# Redesigning a minibinder, mutant by mutant

The target is bacterial type I restriction endonuclease subunit R.

Target sequence: MEEQGRAAPYLLSIGERAEEIRRRFEERLIESQQALQELEDLVRQLREAEEERRSKMGDLSDRPYAPQAFAVEWWLRTHQVPAEEARAVAQKMEDAFAALPHWMSSRKQEGELRTALYKALLAAGISEVVAWADAILNLLRRAAQ

Starting binder: QSDDDDDDDDDEDEEERARRLRRALKREVIRKIIDALFPLADELRRARKKGASKKERESFVRRLLDLFKELGDLERSDQ

Computed backbone of the complex, before any changes:
Amino acid sequence: MEEQGRAAPYLLSIGERAEEIRRRFEERLIESQQALQELEDLVRQLREAEEERRSKMGDLSDRPYAPQAFAVEWWLRTHQVPAEEARAVAQKMEDAFAALPHWMSSRKQEGELRTALYKALLAAGISEVVAWADAILNLLRRAAQ
Amino acid sequence: QSDDDDDDDDDEDEEERARRLRRALKREVIRKIIDALFPLADELRRARKKGASKKERESFVRRLLDLFKELGDLERSDQ
């Protein structure tokens, strides 16, 4: 348990967001002022996420899927989902991860997990559920390596 | 020649111990990178109040991007 799923997937997501900003800046698709604004927003979100993670560590030590749920929450927040909706999705997904612990290796469990994620995203007002679910689940797979 | 006959099981424990050490060191480096990002953003905020030039803004962009790249590289691999 400690070795698998213990990476900090939200940090991977933050880093990947910054790489997209770098690419657009270096390719001249955005200028320094816009890049700076996006990076400042990203640092602010990281600060908020780290403060929340630190305050919850002692209360959540027996929740083995809290790191994955936290990453879903903060991936959504960095993609402009309001905090309340992002948290609602994350709470549903923590339950789903706990119910489907082999989703990365079982096609059946992955399908059930995707269905749960589609429903949670729809309830949060997100219509691009296939693309967003793919991005979120691929992030979690990369973080588990 | 060594008098210790129990070393064979320690090889498996050593590999697990090495993996735990690498993860702990990785977490420590990540924590230091995060701790460097916050003062840099505070420095940027102060520079913007003073009317940071385009050159100064680009310098901050590159410094922030470099720290975030280190963070992302560590999360993607165990190199």

All structures and binding outcomes here come from computation rather than measurement.

## 1. E75A

Glu75, on the binder's second helix, lies against target Leu11 and Leu12. Is E75A predicted to be beneficial, detrimental or neutral?

Result: Beneficial, making this the best design so far. Alanine keeps both contacts, while binder Leu71 reaches target Leu11 and binder Arg57 hydrogen-bonds to target Ser32. The greasy leucines probably prefer a small, uncharged neighbor.

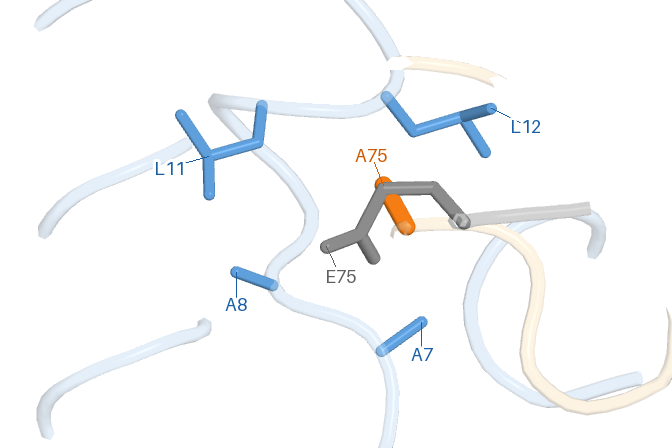
E75A beside target Leu11 and Leu12, with the old side chain gray, the new one orange and target residues blue. Throughout, dashed lines are the polar contacts of just the one model drawn; the discussion ignores those that don't recur across predictions.

## 2. R23L, R45G, L64E

Binder Arg23 forms a salt bridge with target Glu3, Arg45 grazes target Glu40, and Leu64 rests on target Leu39. Would this mutant bind more weakly than the best design so far, or more strongly?

Result: More weakly, by prediction. Positions 23 and 45 lose touch, and Glu64 sits against target Leu39. The lost salt bridge, a charge beside leucine or a helix-loosening glycine could each contribute.

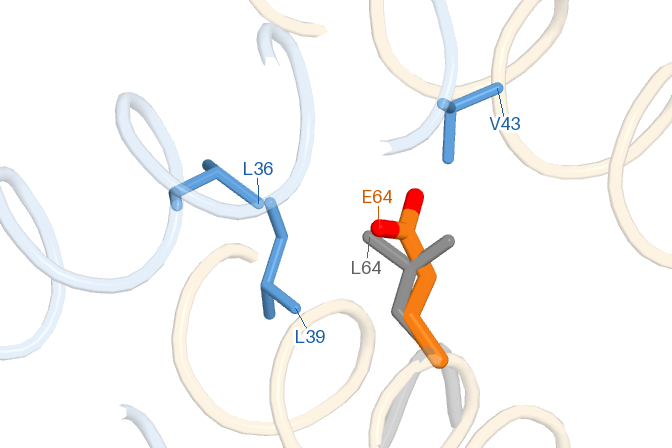
L64E near target Leu36, Leu39 and Val43.

## 3. I34G

Ile34, on the binder's first helix, meets target Leu46 and Glu50. Does I34G strengthen the binder's hold?

Result: No, predicted binding gets weaker. With no side chain, glycine makes no lasting contact, and it may also destabilize the helix.

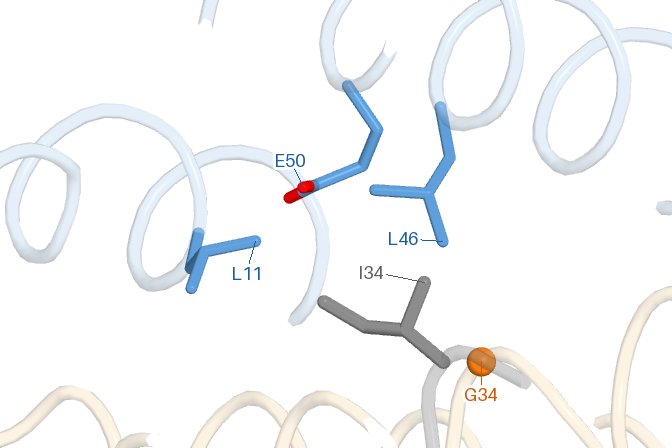
I34G near target Leu11, Leu46 and Glu50.

## 4. R23I, L44V, L71K

Binder Arg23 pairs with target Glu3, Leu44 touches target Leu36 and Glu40, and Leu71 meets target Leu11. Weaker or stronger with these changes?

Result: Much weaker in the model. Ile23 touches target Gln4, and Val44 keeps leucine's partners. Lys71 hydrogen-bonds to the backbone of target Leu11, which loses its nonpolar contacts with binder positions 71 and 75. That loss is a plausible cause, though no change is isolated.

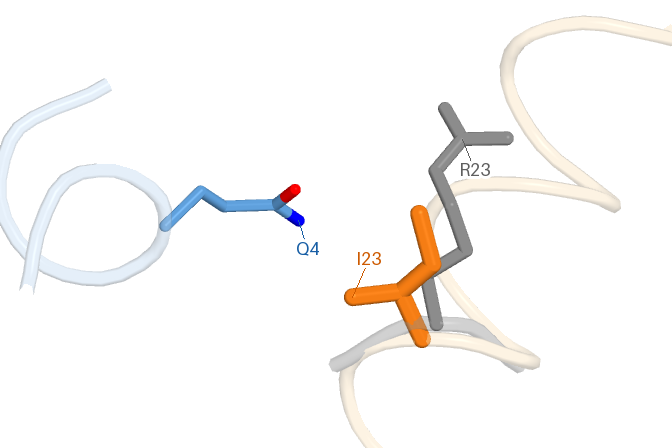
R23I beside target Gln4, with the old binder laid onto the new pose.

## 5. F38Y, R76A, D78P

Binder Phe38 covers target Val43, Leu46 and Arg47. In the binder's tail, Arg76 touches target Leu12 and Asp78 brushes target Gln145. If we make these changes, do we lose affinity?

Result: No, predicted affinity is about the same, and the mutant is set aside. Tyr38 loses target Leu46, Ala76 hardly reaches target Leu12, and binder Asp42 loses its salt bridge to target Arg47. These contacts seem dispensable in this combination.

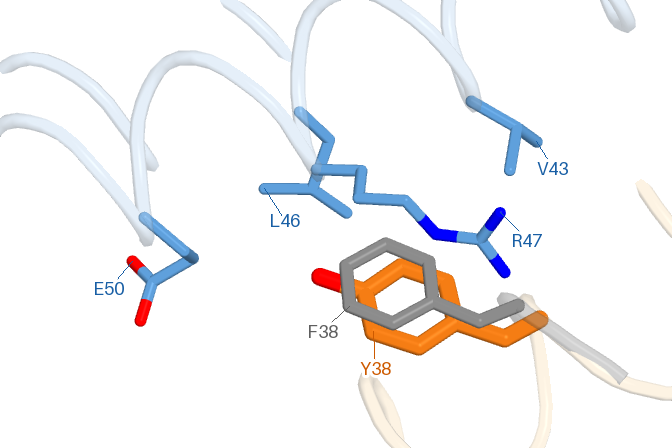
F38Y near target Val43, Leu46 and Arg47.

## 6. V61F, K69F, R76K

Val61, on the binder's second helix, nestles among target Phe25, Ser32, Ala35 and Leu36. Binder Lys69 touches target Glu19, and Arg76 touches target Leu12. Beneficial, detrimental or neutral?

Result: Strongly detrimental, as computed. Phe61 trades target Ser32 for Leu39, Phe69 spreads over target Ala18, Glu19 and Arg22, and Lys76 keeps its contact. Target Arg22 loses a hydrogen bond with binder Leu65 and a salt bridge with binder Asp66. The bulky rings may crowd this helix.

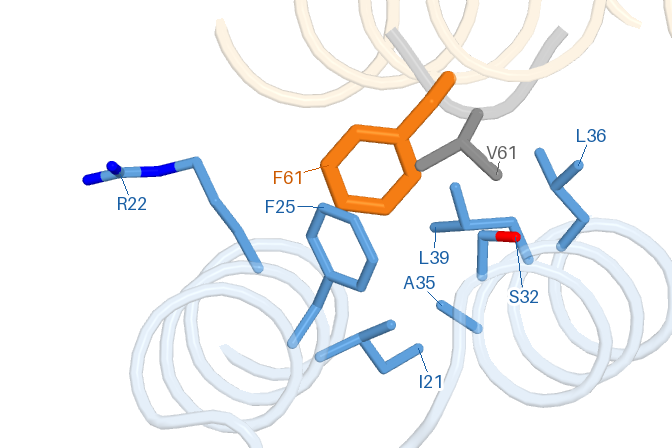
V61F among target Phe25, Ala35, Leu36 and Leu39.

## 7. F38Y

Binder Phe38 projects from the first helix onto target Val43, Leu46 and Arg47. Would F38Y alone bind more weakly or more strongly?

Result: Probably neither; the predictions are roughly equal, and Phe38 stays. Tyrosine gives up target Leu46 but still covers Val43 and Arg47, suggesting that the shared aromatic ring does most of the work.

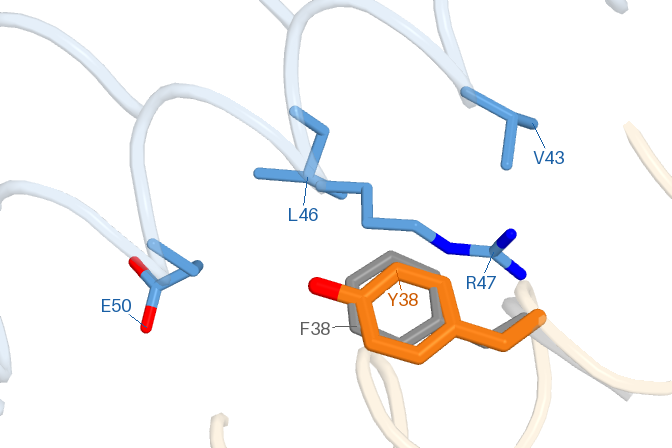
F38Y beside target Val43, Leu46, Arg47 and Glu50.

## 8. R45E, V61I, Q79N

Binder Arg45 skims target Glu40, Val61 sits among target Phe25, Ser32, Ala35 and Leu36, and the binder's terminal Gln79 has no regular partner. Do these changes strengthen the hold?

Result: Yes, predicted binding strengthens, and all three join E75A in the best design so far. Ile61 keeps valine's contacts and adds target Leu39, while the other changes add none. A better-filled hydrophobic pocket is a reasonable explanation, but V61I is not tested alone.

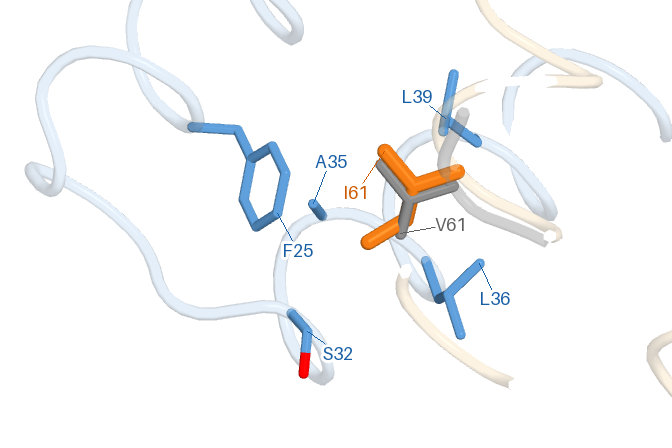
V61I among target Phe25, Ser32, Ala35, Leu36 and Leu39.

## 9. L37N, P39A, L44V

On the binder's first helix, Leu37 grazes target Val43 and Leu46, Pro39 makes no lasting contact, and Leu44 meets target Leu36 and Glu40. Weaker or stronger?

Result: Neither, by prediction, so the changes are dropped. Asn37 brushes target Val43, Ala39 stays clear, and Val44 retains both partners. The similar contacts fit the similar outcome.

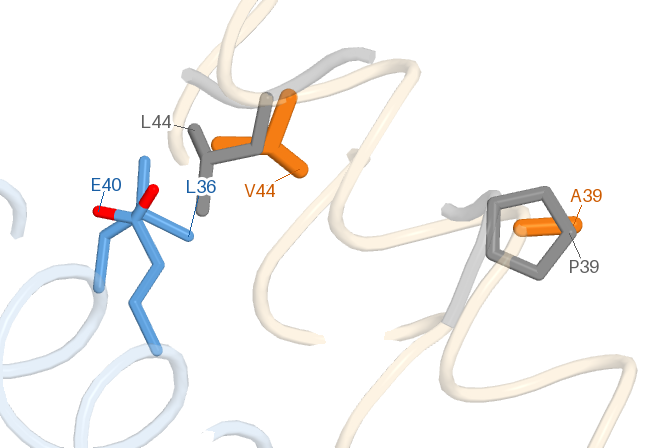
L44V and P39A, with target Leu36 and Glu40.

## 10. L44V, R48K, A75M

Binder Leu44 touches target Leu36 and Glu40, and Arg48 pairs with that glutamate. Binder Ala75 now tucks against target Ala8, Leu11 and Leu12, with a backbone hydrogen bond to Ala8. Do these changes cost affinity?

Result: Yes, predicted affinity falls. Val44 and Lys48 keep their contacts, with lysine adding a hydrogen bond to target Gln37. Met75 loses the backbone bond, and binder Asp66 loses its bridge to target Arg22. Methionine may be too large for this close approach.

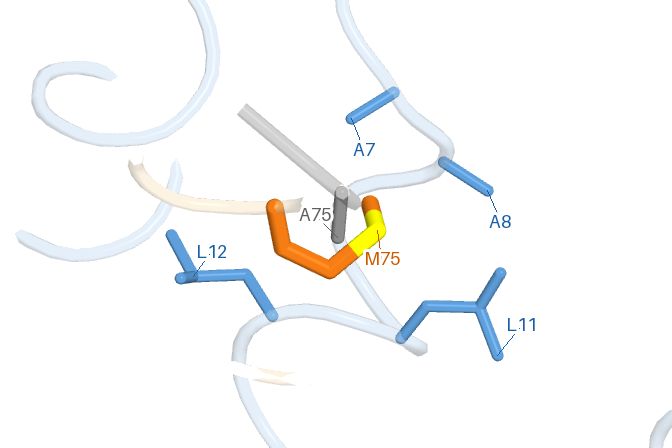
A75M beside target Ala8, Leu11 and Leu12.

## 11. L37N

Binder Leu37 only just reaches target Val43 and Leu46. Is L37N alone beneficial, detrimental or neutral?

Result: Strongly detrimental in the model. Asn37 still brushes target Val43, but binder Phe38 loses that residue and binder Leu71 loses target Leu11. Asparagine may unsettle the nearby hydrophobic packing. The contacts do not explain why it is tolerated alongside P39A and L44V.

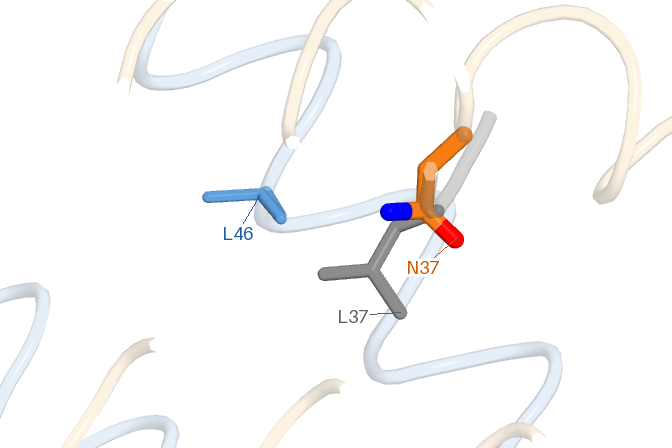
L37N near target Leu46.

## 12. I30V, E45W, F68E

Binder Ile30 skims target Leu11, and Glu45 skims target Glu40. Phe68, on the binder's second helix, sits among target Ile14, Ala18, Leu39, Leu42 and Val43. Would this mutant bind more weakly or more strongly?

Result: Far more weakly, the prediction says, and in a different pose. Glu68 pairs with target Arg47, Trp45 meets target Leu11, and Val30 meets target Phe25 and Leu36. Replacing a hydrophobic anchor with a charge probably disfavors the original pose, though the other changes may contribute.

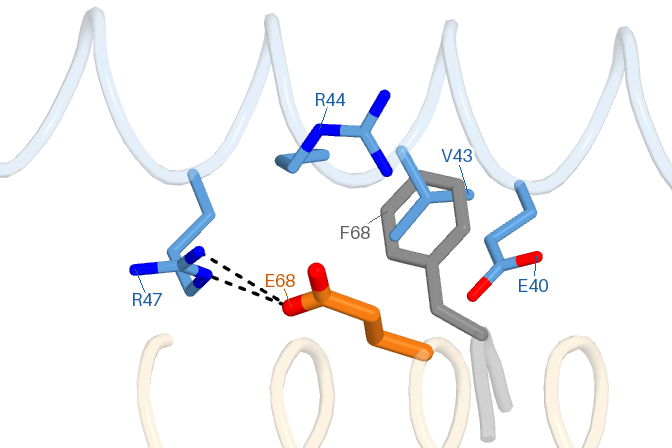
F68E near target Arg44 and Arg47, with the old binder laid onto the new pose.

## 13. R76Y

Arg76, in the binder's tail, touches target Leu12 and now hydrogen-bonds to the backbone of target Arg142. Does R76Y strengthen the hold?

Result: No, predicted binding gets much weaker. Tyrosine touches both residues but loses the hydrogen bond. Since a mutant containing R76A is neutral on an earlier design lacking that bond, either the lost bond or the rigid ring could be responsible.

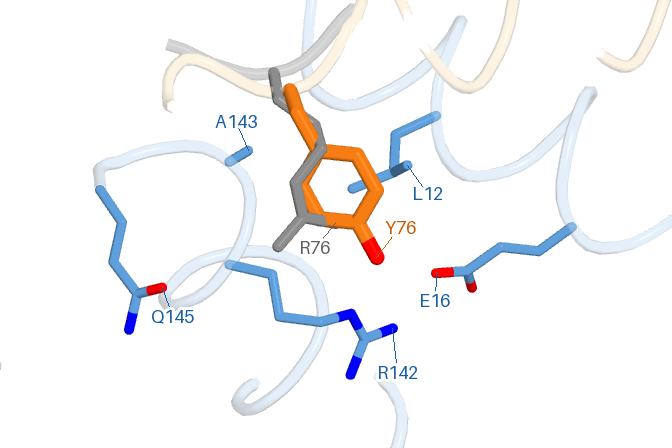
R76Y near target Leu12 and Arg142.

## 14. I61H

Binder Ile61 fills the pocket lined by target Phe25, Ser32, Ala35, Leu36 and Leu39. Weaker or stronger with I61H?

Result: Far weaker, as modelled. The binder's placement is too uncertain to read new contacts. A polar ring probably suits this mostly hydrophobic pocket poorly.

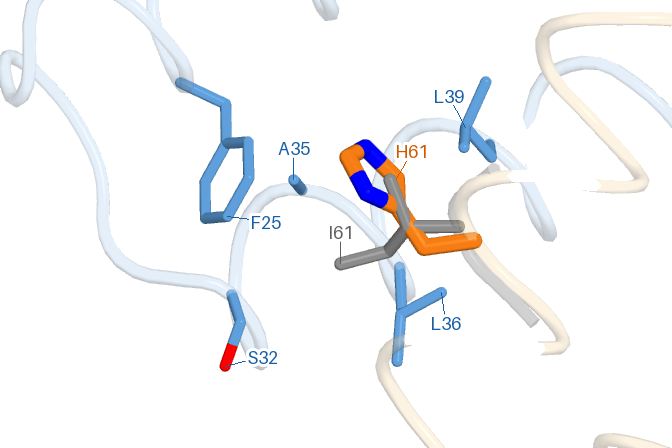
I61H with target Phe25, Leu36 and Leu39.

## 15. R27F, D42S, R62F

Binder Arg27 has no regular partner, Asp42 forms a salt bridge with target Arg47, and Arg62 grazes target Phe25 and Glu26. If we make these changes, do we lose affinity?

Result: Yes, computed affinity falls. Phe27 reaches target Ala8 and Phe62 rests on target Phe25, but Ser42 loses contact. The missing bridge may matter, although mutant 5 loses it without penalty, so the cause is unclear.

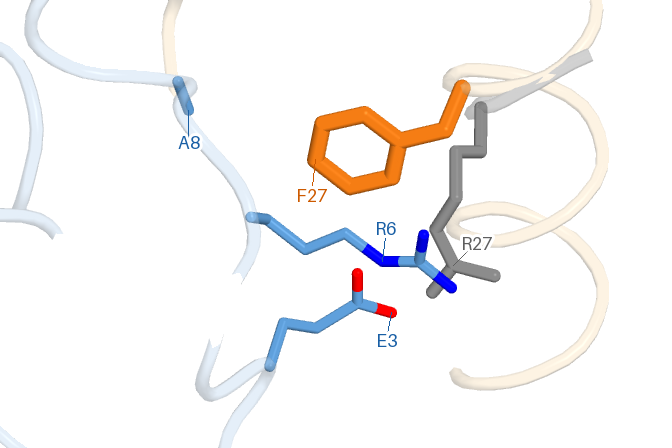
R27F near target Glu3, Arg6 and Ala8.

## 16. R57S

Arg57, early in the binder's second helix, hydrogen-bonds to target Ser32 and leans on target Leu36. Is R57S beneficial, detrimental or neutral?

Result: Neutral by prediction, and Arg57 stays. Serine loses the bond and scarcely reaches target Leu36, while binder Leu65 gains target Ile21. The bond may be worth little because water can replace it.

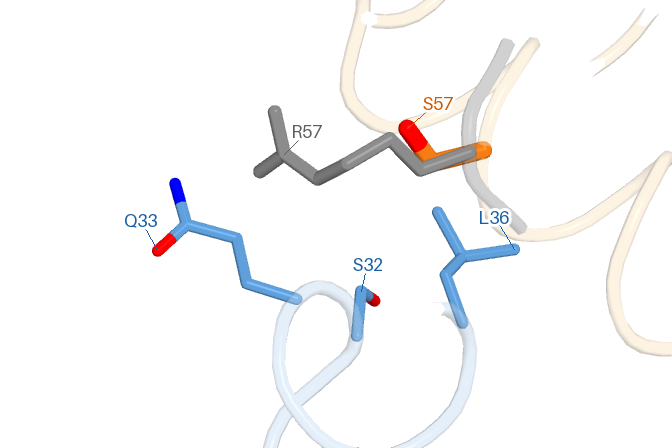
R57S near target Ser32, Gln33 and Leu36.

## 17. R23V, L37I, A75D

Binder Arg23 pairs with target Glu3, Leu37 skims target Val43 and Leu46, and Ala75 fits against target Ala8, Leu11 and Leu12. Would this mutant bind more weakly or more strongly?

Result: Much more weakly in the model. Ile37 makes fuller contact, but Val23 loses the salt bridge, and Asp75 loses both target Leu12 and the backbone bond to target Ala8. An acid beside these leucines is a likely liability, consistent with mutant 1.

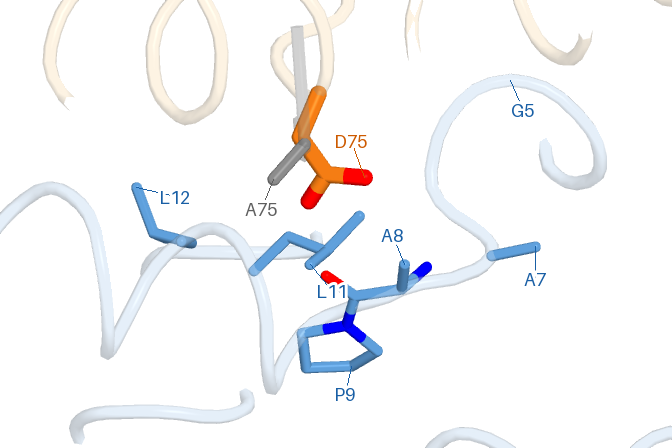
A75D beside target Ala8, Leu11 and Leu12.

## 18. G72N

Gly72, on the binder's second helix, lightly touches target Leu11, Leu12 and Gly15. Does G72N strengthen the hold?

Result: No, predicted binding weakens. Asn72 meets target Gly15 and hydrogen-bonds to target Glu19, but binder Leu65, Lys69 and Ala75 lose target Ala18, Glu19 and Ala8, respectively. The added side chain probably wedges the helices apart.

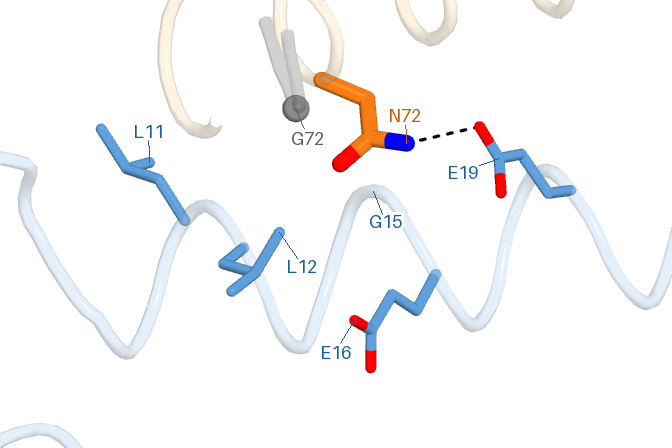
G72N near target Gly15 and Glu19.

## 19. F38I, L44Y, R62Q

Binder Phe38 covers target Val43, Leu46 and Arg47, Leu44 meets target Leu36 and Glu40, and Arg62 brushes target Phe25 and Glu26. Weaker or stronger?

Result: Weaker, by prediction. Ile38 touches only target Arg47 and loses a backbone hydrogen bond there. Tyr44 keeps leucine's partners, Gln62 grazes target Arg22, and binder Ile61 loses target Leu39. Reduced coverage at position 38 or extra bulk at 44 could explain it.

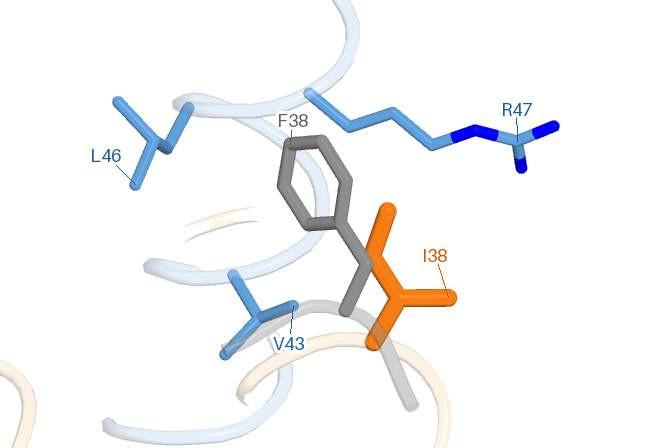
F38I near target Val43, Leu46 and Arg47.

## What this target wants

The best design overall is mutant 8, carrying E75A, R45E, V61I and Q79N. It is predicted to bind far better than the starting binder, with a confidently modelled interface.

Final binder: QSDDDDDDDDDEDEEERARRLRRALKREVIRKIIDALFPLADELERARKKGASKKERESFIRRLLDLFKELGDLARSDN

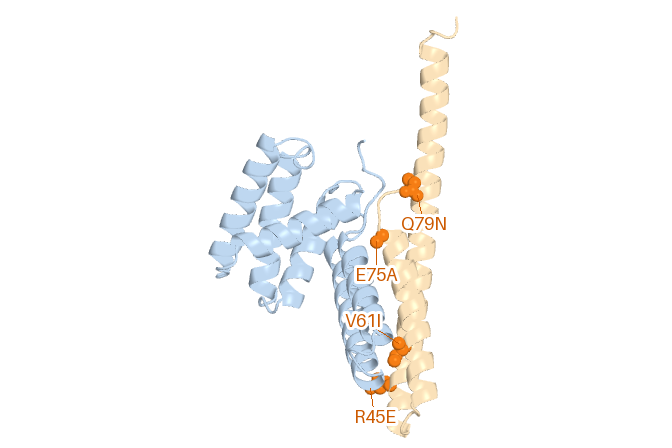
The final complex, with the target pale blue, the binder pale orange and side chains that differ from the start as orange spheres.

The predictions favor nonpolar side chains sized to fit the target's hydrophobic helical face. On the binder's second helix, Phe68 sits between target Ile14 and Leu42, Ile61 fills the pocket beside target Phe25, and Leu64, Leu65 and Leu71 extend the surface. Binder positions 72 and 75 do best small, as glycine and alanine.

On the binder's first helix, they favor Ile34 against target Leu46 and an aromatic ring at 38 over target Val43 and Arg47, with leucine the safer choice at 37. Around this core, binder Arg23, Asp42, Arg48 and Asp66 pair with target Glu3, Arg47, Glu40 and Arg22, respectively, though no bridge is tested alone. Binder position 76 favors arginine over tyrosine, while 57 tolerates serine.

The predictions argue against glycine at binder position 34, rings at 61, added bulk at 72 or 75, and charges at 64, 68, 71 or 75. Several of those warnings rest on combined changes, so they are less certain than the single-change results.